# A minibinder on the helical face of a GIY-YIG domain

The starting design was a 90-residue helical minibinder set against a GIY-YIG domain-containing protein from Gammaproteobacteria.

Target sequence: MTETQQWHLYMIRCHGGELYTGVTTDVERRFKEHQAGGAKAAKYLRGRGPLQLAYHELIGDKRAAHQREWQVKQLSRTQKLQLIAKKEQGSN

Starting binder: SKEEEIMKMVLKALKEGSADLTLEIAEKYGGDEELDMIFDDVKDFVFLLYKIKKNPEGEIAEALYAEAAKIFGIDAKKLERLKEIVKAAQ

Binder helices 2 and 3 lay against the target helix bearing His66 and Trp70. Binder Asp40, Lys43 and Asp44 formed salt bridges with target Arg30, Glu69 and Lys73, respectively, while helix 4 rested on target Lys43 and Tyr44.

All structures and binding effects here were inferred by computation, not observed. Each mutant was built from and compared with the template, the best design up to that point.

## The central loop and its flanking helices

M37V with E67D was computed to be favorable, and this mutant became the template. Binder Val37 touched target Lys40 as methionine had, while the shorter Asp67 gave up a salt bridge to target Arg48. The backbone of binder Gly31 gained a hydrogen bond to target Gln5, but neither swap could be credited alone.

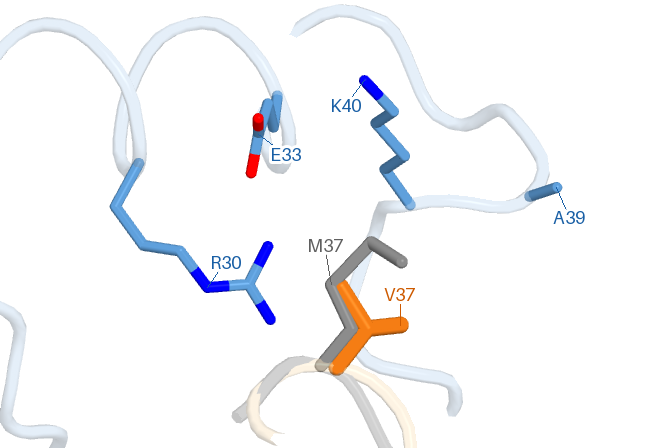
M37V near target Arg30 and Lys40, with the old side chain gray, the new one orange and target residues blue. Each close-up shows one of several predicted models, with close polar atoms joined by dashes; the description keeps to bonds found in a majority of the models.

T22A with F72W gave a poorer predicted binder. Binder Thr22 had leaned on target His66 and hydrogen-bonded to its backbone; alanine, smaller and lacking a hydroxyl, did neither. Binder Trp72 still met target Lys43, making position 22 the likelier cause.

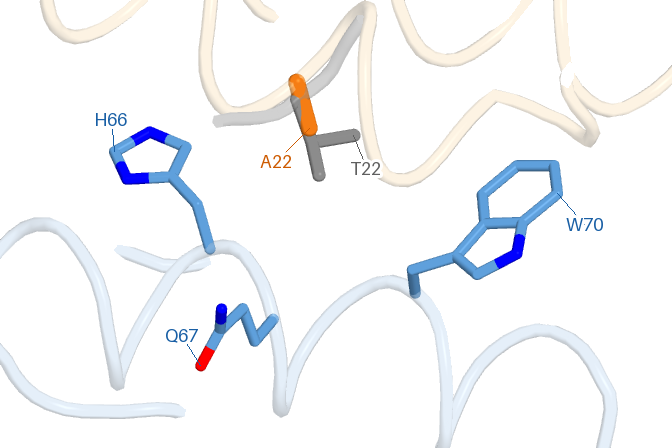
T22A beside target His66, Gln67 and Trp70.

With E33L, D40E and I85V, predicted affinity rose, and all were carried forward. Binder Leu33 surrendered a salt bridge to target Arg29 but escaped repulsion from target Glu33. Binder Glu40 kept the bridge to target Arg30 without crowding target Glu69, so charge relief may have helped. Binder Val85 stayed outside the interface. The pose shifted, pairing binder Asp20 with target Arg63 and hydrogen-bonding the backbone of binder Ala19 and Leu23 to target His66.

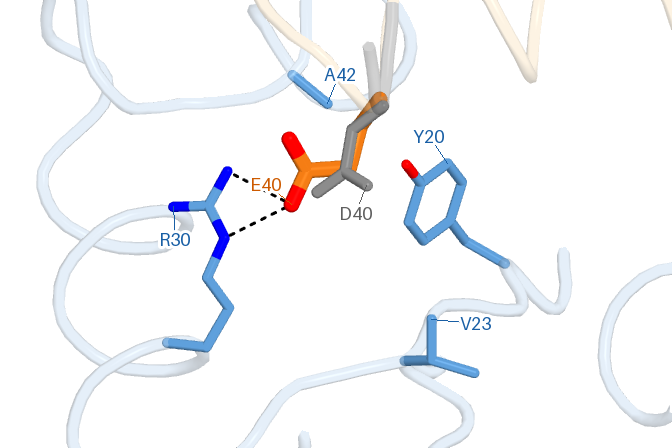
D40E among target Tyr20, Val23 and Arg30.

## Helices 2 and 3 across target Arg30, His66 and Trp70

A19V, E40Y and K54R made the binder much less likely to bind, by the model. Neutral Tyr40 could rest against target Arg30 but could not replace the salt bridge. As the pose moved, binder Val19 retained target Trp70 but lost His66 and Gln67. Binder Arg54 preserved lysine's hydrogen bond to target Gln74.

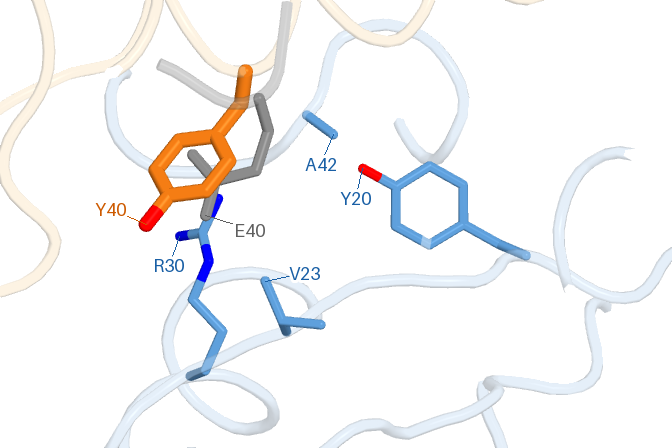
E40Y among target Tyr20, Val23 and Arg30.

The pair L23F and D44A was predicted to be very harmful. Binder Phe23 spread across target Lys62, Arg63 and His66, though its backbone bond disappeared. Binder Ala44 lost aspartate's hydrogen bond to target Tyr20 and salt bridge to target Lys73. Added aromatic contact apparently could not offset the missing polar bonds.

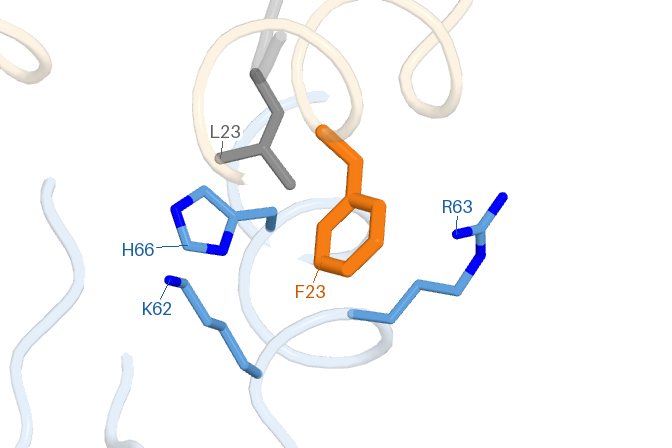
L23F beside target Lys62, Arg63 and His66.

Predicted affinity fell steeply with T22F, I38S and Y50Q. Binder Phe22 touched target Trp70 but no longer His66, and Gln50 offered Trp70 a flexible amide in place of a broad ring. Binder Ser38 dropped what had been only glancing contacts. Binder Glu27 also lost its bridge to target Lys62, suggesting that helix 2 was disturbed.

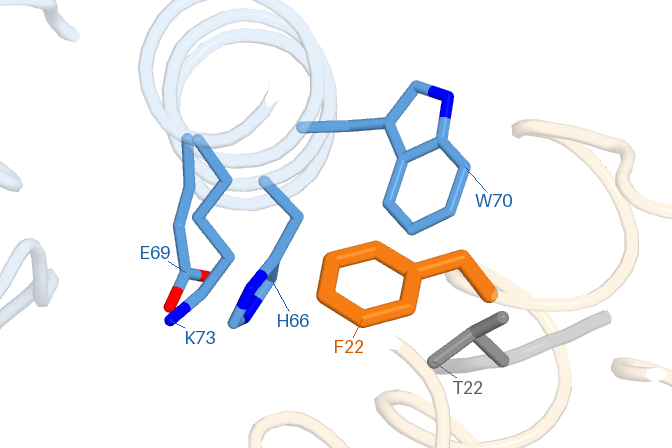
T22F near target His66, Trp70 and Lys73.

T22I, L33E and K70R were together computed to be unfavorable. Binder Glu33 recovered its bridge to target Arg29, but the pose shifted and binder Asp20 lost target Arg63, perhaps a poor trade. Binder Ile22 kept only target Trp70, while Arg70 made no lasting contact.

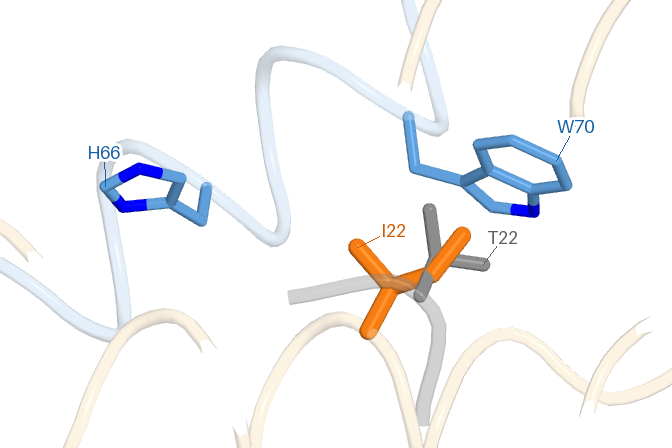
T22I beside target His66 and Trp70.

The mutant carrying G17E, T22M and E40D was a far poorer predicted binder. Binder Glu17, like glycine, only brushed target Trp70, and Met22 let go of target His66. Binder Asp40 held target Arg30 but sat near Glu69, where like charges may have repelled.

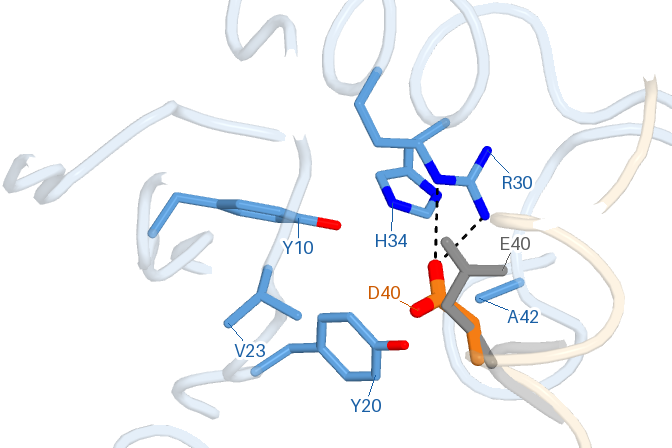
E40D near target Tyr20, Arg30 and His34.

D20N with E40D also lowered predicted affinity sharply. Uncharged binder Asn20 lost both the salt bridge to target Arg63 and a hydrogen bond to target Gln67, a plausible source of the cost. Binder Asp40 again approached target Glu69, so the effects could not be separated.

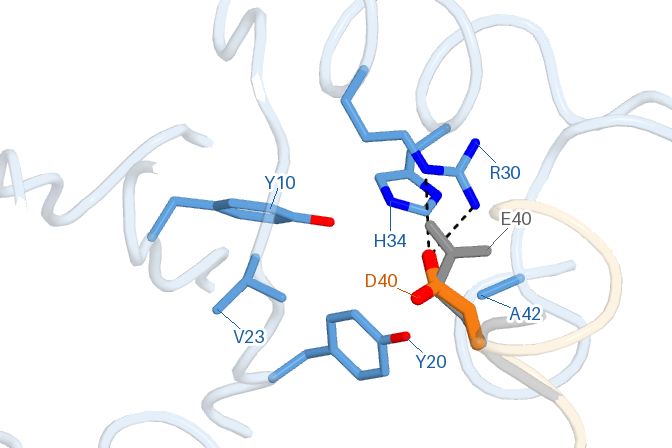
E40D surrounded by target Tyr10, Val23 and Arg30.

## The loop and helices around target Lys43 and Lys62

The combination E27K, D36E and D44Y was computed to be strongly unfavorable. Charge reversal at binder position 27 broke the bridge to target Lys62. In a shifted pose, binder Glu36 left target Lys43 for Thr24 and Arg29. The new binder tyrosine met target Tyr44, abandoning target Tyr20 and Lys73. The new contacts seemingly did not replace the original charge pairs.

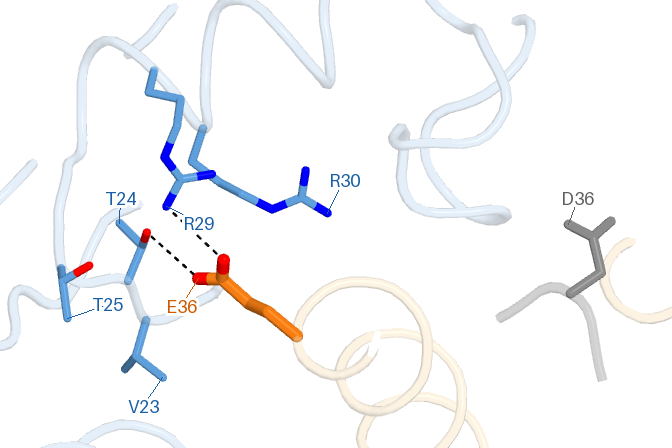
D36E near target Thr24 and Arg29, with the old binder laid onto the new pose.

V37M, I38S and E40D yielded a better predicted binder, which took over as the template. Binder Met37 merely grazed target Lys43, and Ser38 made no persistent contact. This time binder Asp40 held target Arg30 without crowding Glu69, although binder Asp44 now lay near that acid. Binder Phe39 and Lys43 made new contacts with target His66, perhaps compensating for the backbone bonds helix 2 lost there. Since I38S and E40D had both appeared in poorer mutants, their effects probably depended on the accompanying swaps.

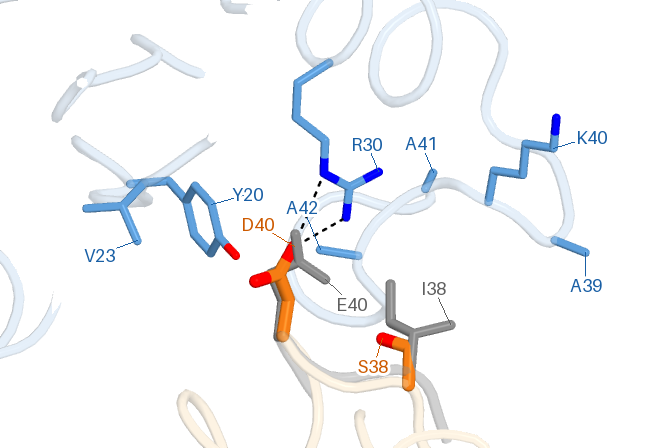
E40D and I38S near target Arg30, Lys40 and Ala42.

With L23I, D41G and K54R, binding became far less likely, by the model, and the complex could not be placed reliably. In the template, binder Leu23 had touched target His66, Asp41 had hydrogen-bonded to the backbone of target Lys43, and Lys54 had bonded to target Gln74. Glycine could have both removed a bond and loosened helix 3, but this remained conjecture.

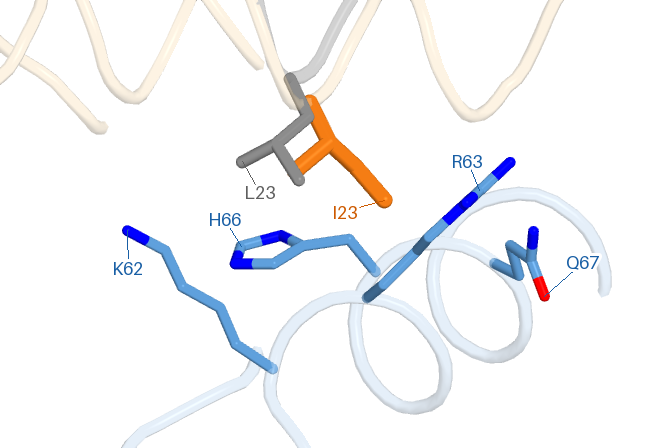
L23I near target Arg63 and His66, with the mutant laid onto the earlier design's pose.

D36S with K43R was predicted to be essentially harmless, and the template stayed. Binder Arg43, still long and positive, reproduced lysine's contacts with target His66 and Glu69. Binder Ser36 kept a backbone hydrogen bond to target Lys43 but lost the salt bridge, which therefore looked dispensable here.

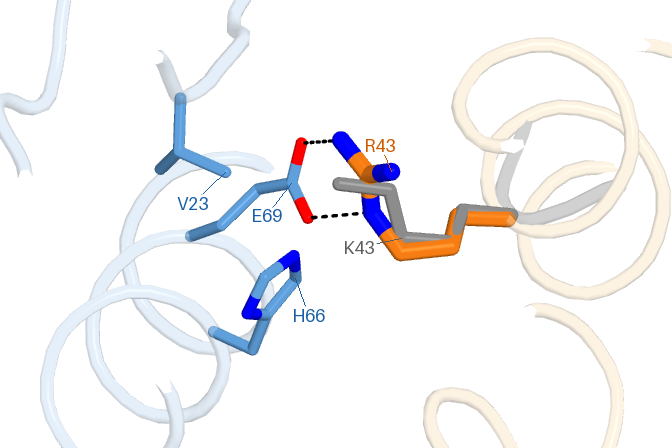
K43R beside target His66 and Glu69.

## The aromatic contacts and helix 4

Predicted affinity fell with E4D, Y50R and K70R. Binder Arg50 still touched target Trp70 and hydrogen-bonded to Gln74, but may have fitted less well than tyrosine's flat ring. Binder Arg70 brought positive charge close to target Arg48, while Asp4 lay outside the interface.

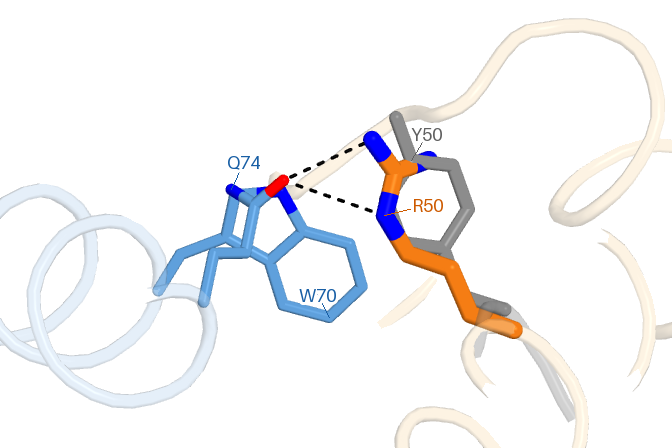
Y50R beside target Trp70 and Gln74.

E27Q, F39W and I71V were predicted to be harmful as a set. Neutral binder Gln27 lost the bridge to target Lys62, and bulkier Trp39 moved from target His66 to Lys62; either could have mattered. Binder Val71 kept isoleucine's partners, target Lys43 and Tyr44. A regained bridge from binder Asp67 to target Arg48 did not rescue the mutant.

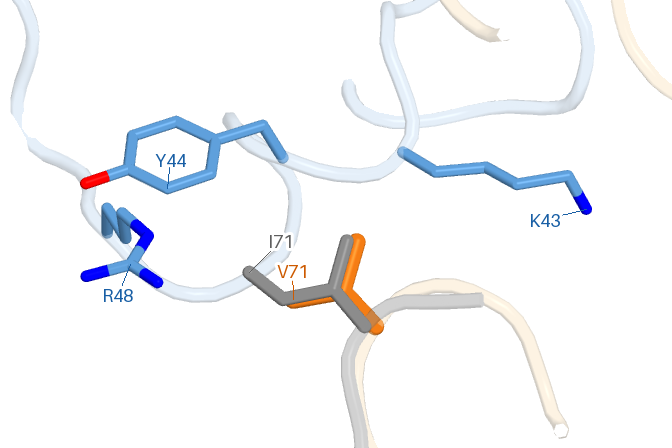
I71V near target Lys43, Tyr44 and Arg48.

G17E, F39Y and A66E produced a poorer predicted binder. Binder Glu17 lost the backbone hydrogen bond to target Trp70 that flexible glycine made in this template. Binder Tyr39 exchanged target His66 for a hydrogen bond to Lys62, and Glu66 found no partner. Weaker support around target His66 and Trp70 was a plausible cause.

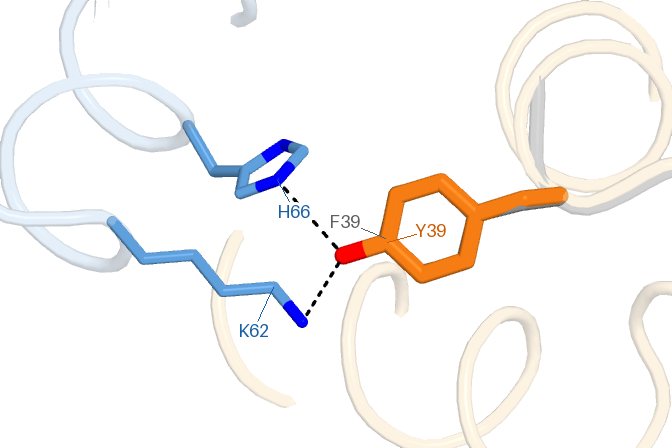
F39Y beside target Lys62 and His66.

T22F, S38E and F39Y were computed to be highly unfavorable. Binder Phe22 reached target His66, Glu69, Trp70 and Lys73, Tyr39 hydrogen-bonded to target His66, and Glu38 stayed unengaged. Yet binder Gly17 lost target Trp70, and binder Asp36 lost target Lys43. The larger rings may have gained local contacts at the expense of the overall fit.

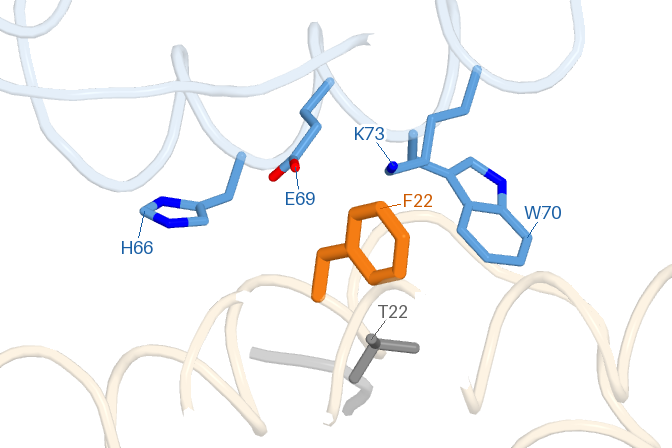
T22F among target His66, Glu69, Trp70 and Lys73.

## The whole interface

The best design was the template produced by V37M, I38S and E40D, a far better predicted binder than the start, with a confidently modelled interface.

Final binder: SKEEEIMKMVLKALKEGSADLTLEIAEKYGGDLELDMSFDDVKDFVFLLYKIKKNPEGEIAEALYADAAKIFGIDAKKLERLKEVVKAAQ

Positions 37 and 40 had reverted, leaving E33L, I38S, E67D and I85V as the net swaps. None held a lasting target contact, so any benefit was probably indirect, through charge relief or the seating of the helices.

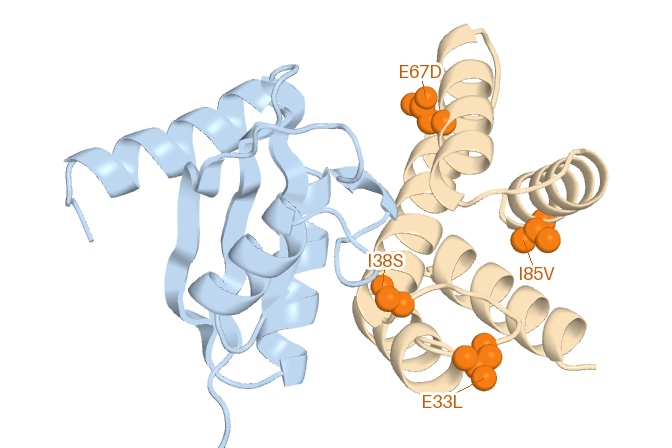
The final complex, with the target pale blue, the binder pale orange and side chains differing from the start as orange spheres.

Because swaps always came in groups, each preference was an inference. The predictions favored binder acids at positions 20, 27, 40 and 44, facing target Arg63, Lys62, Arg30 and Lys73, respectively. Position 40 accepted aspartate or glutamate depending on context, and binder position 43 accepted lysine or arginine opposite target Glu69.

Around target His66 and Trp70, they favored compact binder Gly17, Ala19 and Thr22, nonpolar Leu23, and the rings of Phe39 and Tyr50. Binder Phe47 also covered target Trp70 but was never varied. Binder Asp41, Ile71 and Phe72 held the edge at target Lys43, and binder Lys54 bonded to target Gln74.

The predictions argued against removing or reversing the charges at binder positions 20, 27, 40 and 44, replacing Thr22 or Gly17, enlarging Phe39, giving up the Tyr50 ring, or placing arginine at binder positions 54 or 70.